Substitutions in a nanobody directed at a GIY-YIG domain-containing protein

A tyrosine on a β-strand is the landmark of this site on the target, a GIY-YIG domain-containing protein from Alphaproteobacteria. Around it lie the target's N-terminal residues and its C-terminal helices and loops. The binder is a nanobody (VHH), numbered sequentially along its chain rather than by an antibody scheme. All structures and binding effects described here are computed, not measured.

Target sequence: MHQPSFVDIMTNKPRGTLYIGVTAELARRVSEHRLLQGRSFTARYNLDRLVWYEPHHAIELAIQRETSLKRYGRAWKIELIEKDNPDWNDLFENIL

Starting nanobody: EVQLVESGGGLVQAGGSLRLSCVASGITIKGRIMAWYRQPPGNERDWVATIGLSSAAYADSVKGRFTVSRDNAKNTLYLQMNSLEPEDTATYYCWDFKSNIWGQGTLVTVSS

The two are predicted to dock like this:
């Protein structure tokens, strides 16, 4: 059975530091980031809020999209997030 | 308990259009990862489309002809199917990623 790959954006706070990633297992990726928050080298940044995600039918397409998004300016990335998530809600419960 | 109920299937001539509905209960579908699958007669279940927040991914065979969307107020997922071909004949299923629950399916028959 087909399962999509995802491009996702994590942050520490509304309009904070943005981290763009790709995964075939979005729930696991987010959980891994949260479990390491107090004990990892990434805990300094607290990048544990999932604020945006986009499905792709193949990992290769998700990687292409991720690469493209990383080239976008910060303002455009914020606009992308706020179009569907204006309050910067943590969307983790949509996938848990 | 989560339930997904598909409707809108039927007999349609090639070149025609149908809109399928998937009404959800027990969950709020806003922002959820959901998908449409189809099972042609005598074949395995094939992926059709997946929707995330507002953007979607489509199988190559339906891209440009099918559009998935949702109406949050009605808690309903839609599949708009245009330019239907006999090869689109199948039972169409709605699926919710988080719950891994399937609907019962709605039959679409496309005749020439």
């Amino acid at each position: 059975m087909h399962q999509p790959s995802f491009v996702d954006i994590m942050t520490n706070k509304p309009r904070g530091t943005l981290y763009i990633g790709v995964t075939a297992e979005l729930a696991r990726r987010v959980s891994e980031h949260r479990l390491l928050q107090g004990r990892s080298f990434t805990a300094r940044y607290n990048l544990d809020r999932l604020v945006w995600y986009e499905p792709h039918h193949a990992i290769e397409l998700a990687i292409q999209r991720e690469t493209s998004l990383k080239r976008y300016g910060r303002a455009w990335k914020i606009e992308l997030i706020e179009k569907d998530n204006p309050d910067w809600n943590d969307l983790f419960e949509n996938i848990l | 308990e989560v339930q997904l109920v598909e409707s809108g299937g039927g007999l349609v001539q090639a070149g025609g259009s149908l809109r399928l509905s998937c009404v959800a209960s027990g969950i709020t579908i806003k922002g959820r990862i959901m998908a449409w699958y189809r099972q042609p007669p005598g074949n395995e279940r094939d992926w059709v489309a997946t929707i995330g927040l507002s953007s979607a991914a489509y199988a190559d065979s339906v891209k440009g002809r099918f559009t998935v969307s949702r109406d949050n107020a009605k808690n309903t997922l839609y599949l708009q199917m245009n330019s239907l071909e006999p090869e689109d004949t199948a039972t169409y299923y709605c699926w919710d990623f988080k719950s891994n629950i399937w609907g019962q399916g709605t039959l679409v028959t496309v005749s020439s």

In the starting model, the binder's CDR1 and CDR2 gather around that tyrosine, Tyr53. CDR3 meets target residues Glu93 to Leu96, and the framework lies against the target's Met1, His2 and His57. Each mutant carries one substitution, chosen by a script, and is compared with the running best, initially the starting nanobody.

In silico, the S54H mutant's affinity declines steeply relative to the running best. Ser54, in the binder's CDR2, forms a hydrogen bond with Asp84 on a target helix. With histidine there, the complex cannot be modelled reliably. The imidazole ring may be too bulky for a place where a small hydroxyl meets the carboxylate.

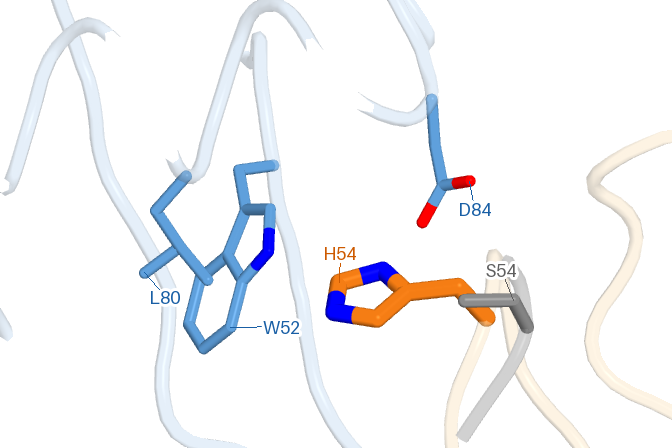
S54H beside target residues Trp52, Leu80 and Asp84, with the old side chain in gray, the new one in orange and the target's residues in blue. Here and below, any dashes link polar atoms that lie close in one sampled model; only those that persist from model to model count as bonds in the text.

All told, the K30A mutant is predicted to bind the target more weakly. Lys30 in CDR1 only grazes the target's Asn94, yet the alanine mutant has no dependable placement on the target. So faint a contact does not explain the loss, and the lysine stays.

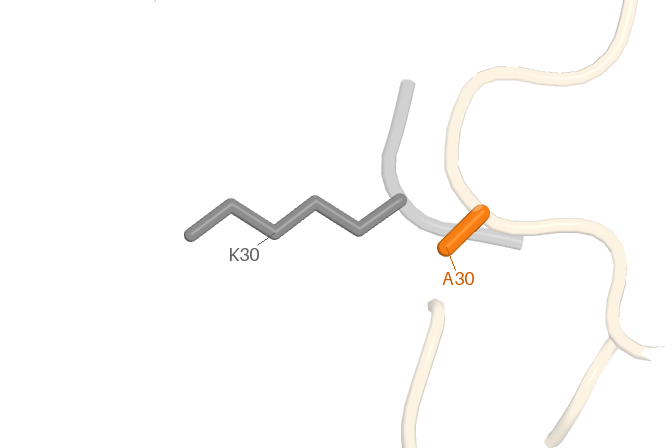
K30A in close-up, with no target residue near enough to be drawn.

For the G31F mutant, the computed verdict is an improved binder. Gly31 in CDR1 offers only a backbone hydrogen bond to the target's Tyr53. Phenylalanine keeps that bond and lays its ring against the target's Asn89, Leu91 and Asn94. The gain probably comes from covering surface that glycine, having no side chain, leaves bare. G31F is carried forward.

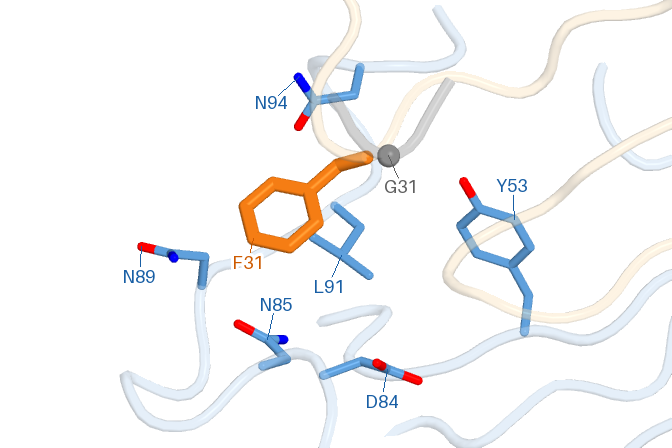
G31F with target residues Tyr53, Asp84, Asn85, Asn89, Leu91 and Asn94.

For the binder carrying I33L, predicted association with the target is favored over the running best. Ile33, also in CDR1, rests against the target's Phe6, Tyr53 and Ile95. Leucine gives up Ile95, retains both aromatic neighbors and adds a backbone hydrogen bond to Tyr53. Moving the branch point away from the main chain may let the binder's backbone approach the target strand more closely. I33L joins the running best.

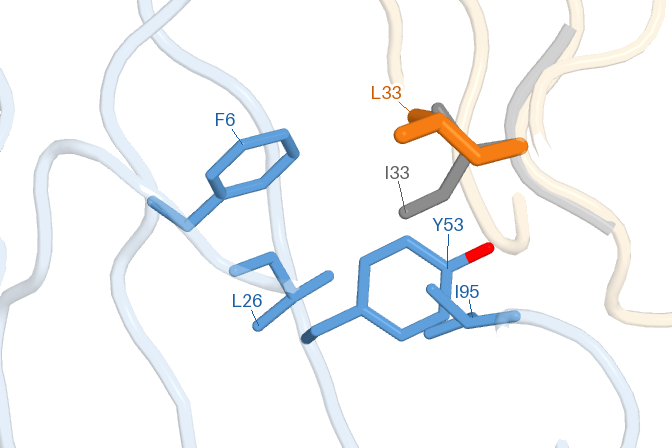
I33L with target residues Phe6, Leu26, Tyr53 and Ile95.

The L53Q mutant's computed affinity falls far below that of the running best. The binder's Leu53, in CDR2, nestles among the target's Trp52, Tyr53, Asp84 and Leu91, a largely nonpolar group. The glutamine mutant yields no trustworthy model of the complex. A likely reason is that an amide buried here would shed water without finding adequate hydrogen-bond partners.

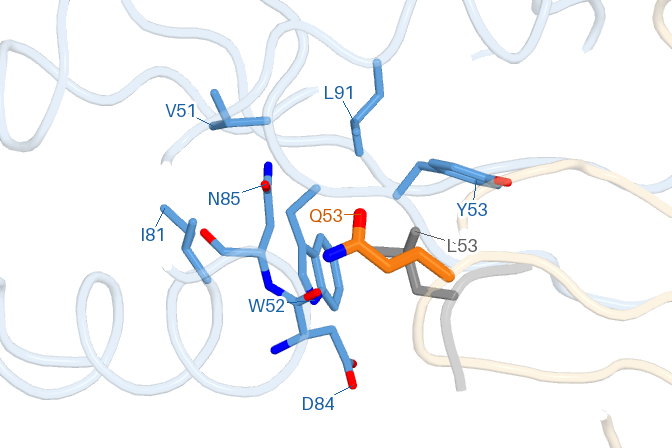
L53Q, laid onto the earlier design's pose, with target residues Val51, Trp52, Tyr53, Ile81, Asp84, Asn85 and Leu91.

The G52M mutant is expected to bind the target much more weakly. Gly52 in CDR2 just brushes the target's Tyr53 and Pro55, and methionine leaves the binding orientation uncertain. There may be no room for a side chain here, or the loop may need a backbone conformation that glycine adopts easily. Sparse contact evidently does not mean that a position is free to vary.

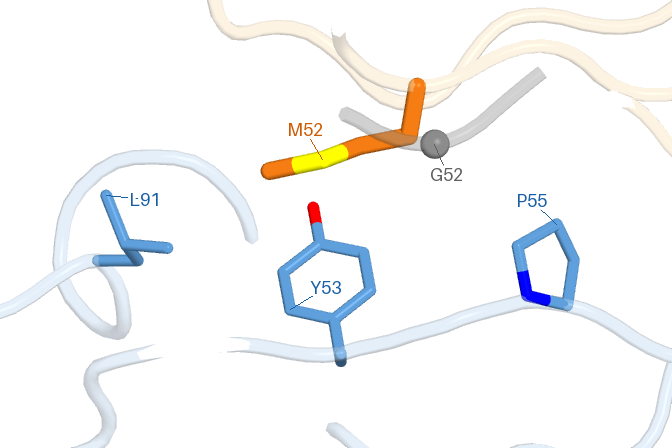
G52M with target residues Tyr53, Pro55 and Leu91.

The prediction for the L53I mutant is an impaired binder. Isoleucine touches the same target residues as leucine, namely Trp52, Tyr53, Asp84 and Leu91, but the binder's Phe31 loses contact with the target's Asn89. Together with the glutamine result, this suggests that the pocket selects for shape as well as hydrophobicity, and that a β-branched residue may disturb the fit of CDR1 nearby. Leu53 is retained.

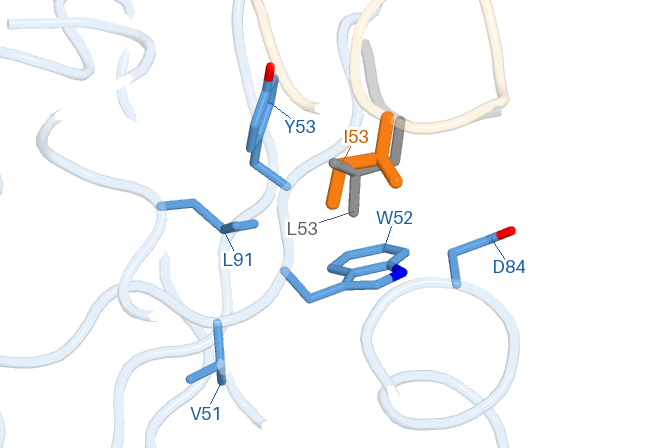
L53I with target residues Val51, Trp52, Tyr53, Asp84 and Leu91.

With S54A, modelled association is disfavored relative to the running best. Removing the binder's hydroxyl abolishes the hydrogen bond to the target's Asp84, which alanine scarcely reaches. The binder's Lys98 gains a hydrogen bond to the backbone of target Leu96, apparently without making up the difference. Since alanine is small, the result points to a contribution from the hydroxyl itself.

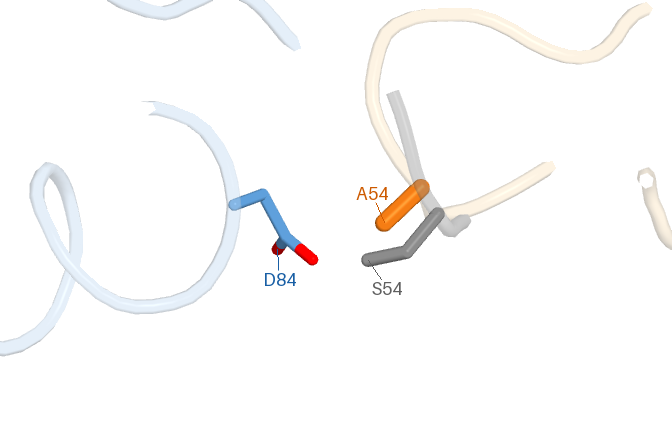
S54A with target residue Asp84.

In silico, the F97Q mutant's affinity improves over the running best. Phe97 in CDR3 leans on the target's Ala27 and Ile95. Glutamine trades those nonpolar contacts for a hydrogen bond to the Ile95 backbone, while the binder's Leu33 loses its side-chain contact with target Tyr53. The target's main chain seems to be a better partner here than its nonpolar side chains. F97Q is carried forward.

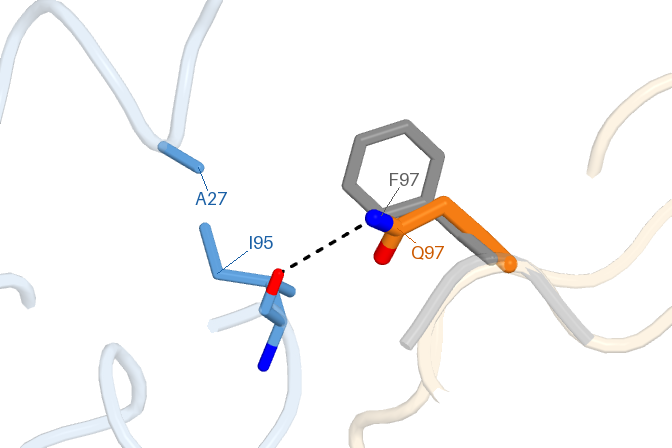
F97Q with target residues Ala27 and Ile95.

The F31G mutant, which restores the starting residue, is predicted to bind far more weakly. In the running best, the binder's Phe31 covers the target's Asn85, Asn89, Leu91 and Asn94. Glycine loses all of these and keeps only the backbone hydrogen bond to Tyr53. The reversion supports the view that the ring remains important after the changes at binder positions 33 and 97.

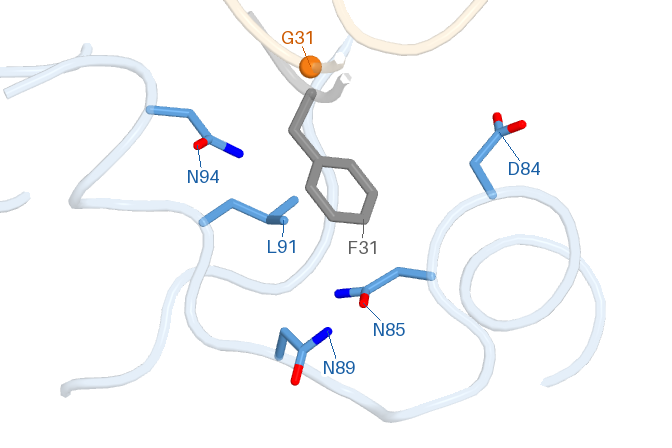
F31G with target residues Asp84, Asn85, Asn89, Leu91 and Asn94.

For the F31M mutant, the computed verdict is an impaired binder. Methionine preserves the backbone bond to the target's Tyr53 and reaches Asn85 and Leu91, but misses Asn89 and Asn94. Elsewhere, the binder's Asp60 gains a hydrogen bond to target His57, and its Gln97 settles against Ile95. The framework loses the bond from Tyr37 to the target's His2 backbone and the contact of Trp102 with target Met1. A narrow, flexible chain probably covers this patch less well than a flat ring, so Phe31 stays.

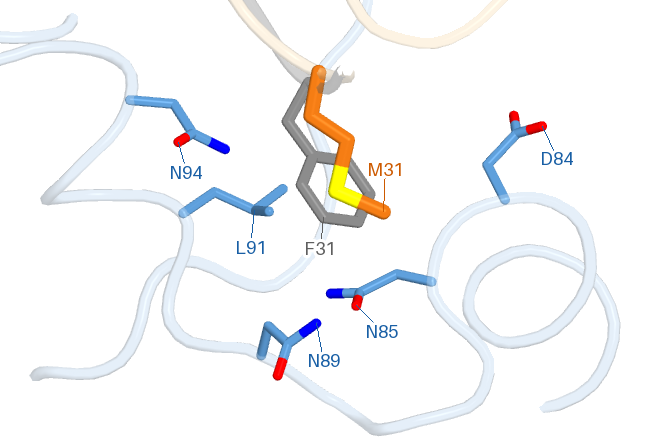
F31M with target residues Asp84, Asn85, Asn89, Leu91 and Asn94.

For the binder carrying Q97M, predicted association is disfavored relative to the running best. Methionine is close to glutamine in size, but it merely rests against the target's Ile95 and forms no hydrogen bond to its backbone. The binder's Leu33 regains its contact with target Tyr53. Both nonpolar residues examined at position 97 thus fare worse than glutamine, which suggests that the amide's hydrogen bond is what helps.

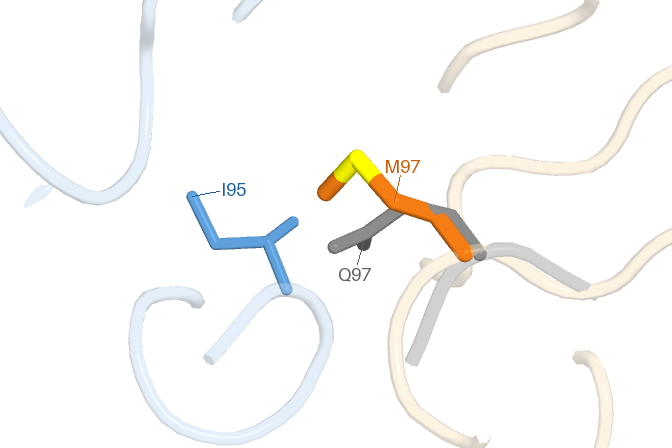
Q97M with target residue Ile95.

The S99Y mutant's computed affinity is on par with the running best. Neither serine nor tyrosine at this CDR3 position makes a lasting contact with the target. An aromatic ring presumably adds little when it has no surface to cover, and the substitution is not adopted.

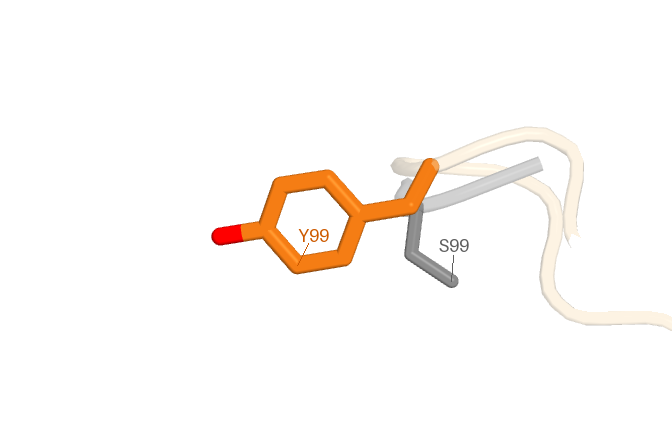
S99Y in close-up, with no target residue close enough to be shown.

All told, the S54E mutant is expected to bind the target more weakly. Glutamate touches the target's Asp84, but replaces the serine's hydrogen bond with a close approach of two negative charges. Repulsion is the likely cost, and a renewed contact between the binder's Leu33 and target Tyr53 does not offset it. Serine outperforms histidine, alanine and glutamate alike, consistent with a need for a small hydrogen-bond donor.

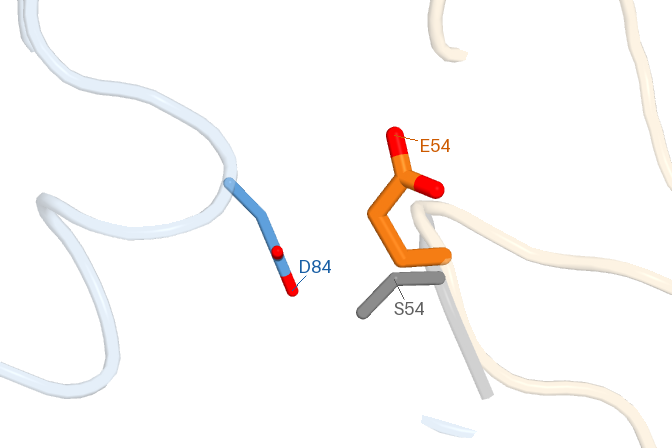
S54E with target residue Asp84.

The prediction for the F31Y mutant is an equivalent binder. Like phenylalanine, tyrosine keeps the backbone bond to the target's Tyr53 and lies against Asn85, Leu91 and Asn94, while its contact with Asn89 becomes a hydrogen bond. That bond may only repay the cost of stripping water from the hydroxyl. The ring appears to be the essential feature, and the running best keeps Phe31.

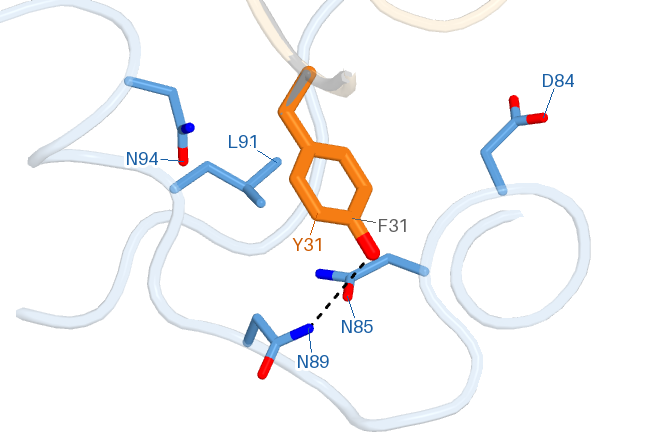
F31Y with target residues Asp84, Asn85, Asn89, Leu91 and Asn94.

With S55Y, modelled association is favored over the running best. Ser55 in CDR2 touches only the target's Glu54, whereas tyrosine stretches along Glu54, Pro55 and His56. The binder's Leu33 and Thr50 also gain contact with target Pro55, while its Ala57 loses Pro55 and its Lys98 loses target Leu96. Aromatic rings often sit well against proline and histidine, and wider coverage of this strand plausibly accounts for the gain. S55Y is carried forward.

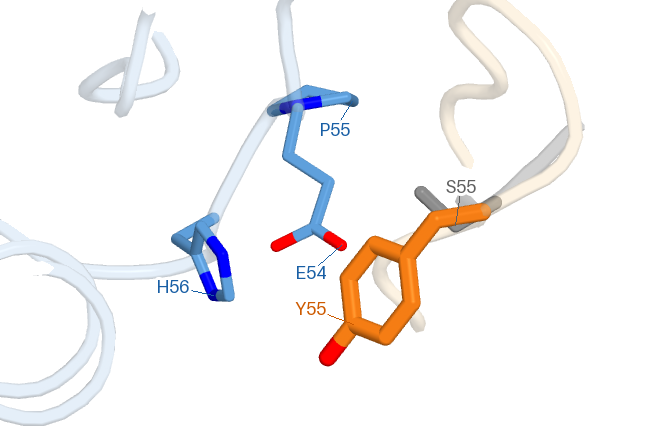
S55Y with target residues Glu54, Pro55 and His56.

In silico, the W95F mutant's affinity declines relative to the running best. The binder's Trp95, at the base of CDR3, lies against the target's Met1, and phenylalanine does the same. The contacts therefore do not explain the decline, although the larger indole may bury the methionine more fully or better support the nanobody's own fold. Trp95 is kept.

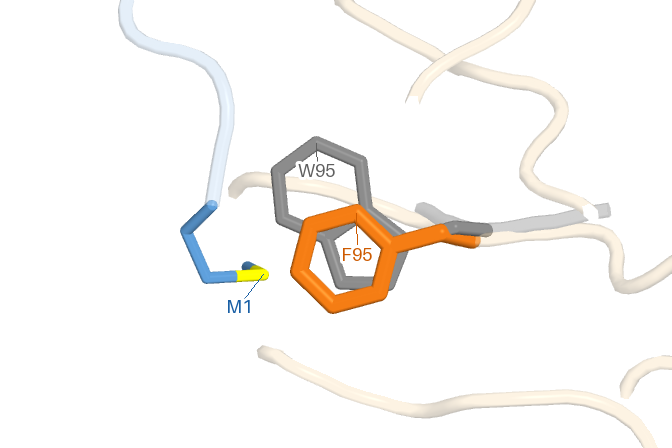
W95F with target residue Met1.

The L33W mutant is predicted to bind the target much more weakly. In the running best, the binder's Leu33 fits against the target's Phe6 and Pro55 and holds a backbone hydrogen bond to Tyr53. With tryptophan, no reliable binding geometry emerges. A space that distinguishes leucine from isoleucine is probably too tight for an indole.

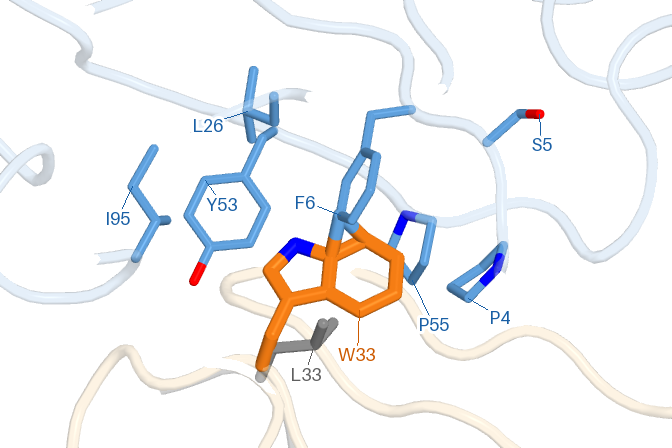
L33W with target residues Pro4, Ser5, Phe6, Leu26, Tyr53, Pro55 and Ile95.

For the L33R mutant, the computed verdict is a severely impaired binder. Arginine likewise leaves the complex without a credible model. It would place a long, charged side chain where leucine meets the target's nonpolar Phe6 and Pro55, so both crowding and burial of charge may count against it. Leu33 remains.

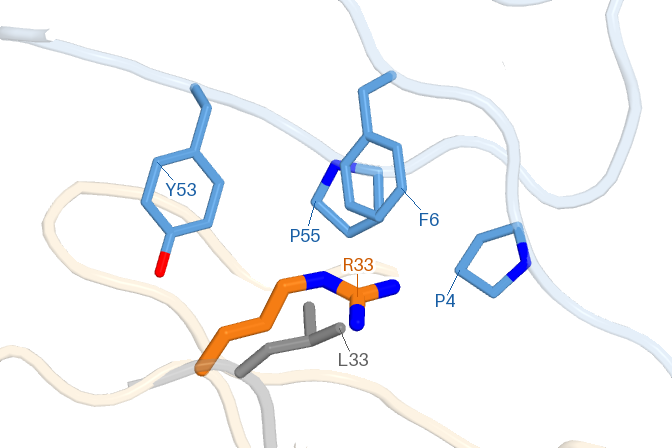
L33R with target residues Pro4, Phe6, Tyr53 and Pro55.

The best design overall combines G31F, I33L, S55Y and F97Q. It is predicted to bind far better than the starting nanobody, and its interface is modelled with confidence.

Final nanobody: EVQLVESGGGLVQAGGSLRLSCVASGITIKFRLMAWYRQPPGNERDWVATIGLSYAAYADSVKGRFTVSRDNAKNTLYLQMNSLEPEDTATYYCWDQKSNIWGQGTLVTVSS

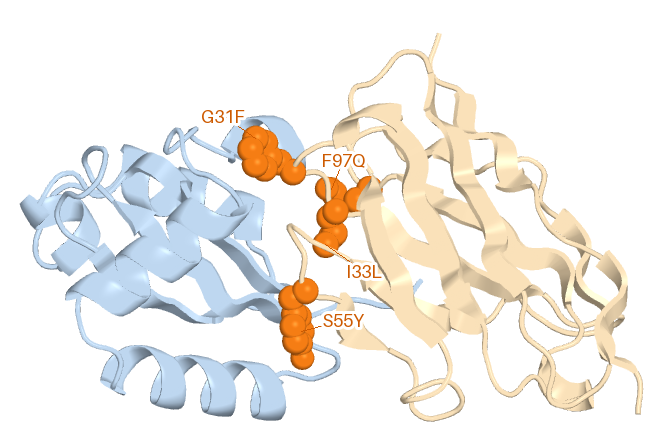
The whole final complex, with the target in pale blue, the binder in pale orange and the side chains that differ from the start as orange spheres.

For this target, the predictions favor a binder that grips Tyr53 through backbone hydrogen bonds from positions 31 and 33 and surrounds it with well-fitted side chains. Binder position 31 is best served by phenylalanine or tyrosine, covering the target's Asn85, Asn89, Leu91 and Asn94. Leucine suits position 33, beside target Phe6 and Pro55, and also position 53, against target Trp52, Tyr53, Asp84 and Leu91. Serine at 54 supplies a small donor for Asp84, and tyrosine at 55 covers the target strand from Glu54 to His56. Glutamine is preferred at 97, although its bond to the target's Ile95 backbone is not among the steady contacts of the final model. The binder's Trp95, Tyr37, Trp47 and Trp102 enclose the target's N-terminus, and Lys98 bonds to the backbone of target Glu93; of these, only Trp95 has been varied.

The predictions disfavor glycine or methionine at binder position 31, bulk or positive charge at 33, a polar amide at 53, and isoleucine at either leucine site. They also disfavor histidine, alanine or a negative charge at 54, nonpolar residues at 97 and a smaller ring at 95. Lys30 and Gly52 appear worth keeping despite their faint contacts, whereas a ring at position 99, which does not engage the target, brings no predicted benefit.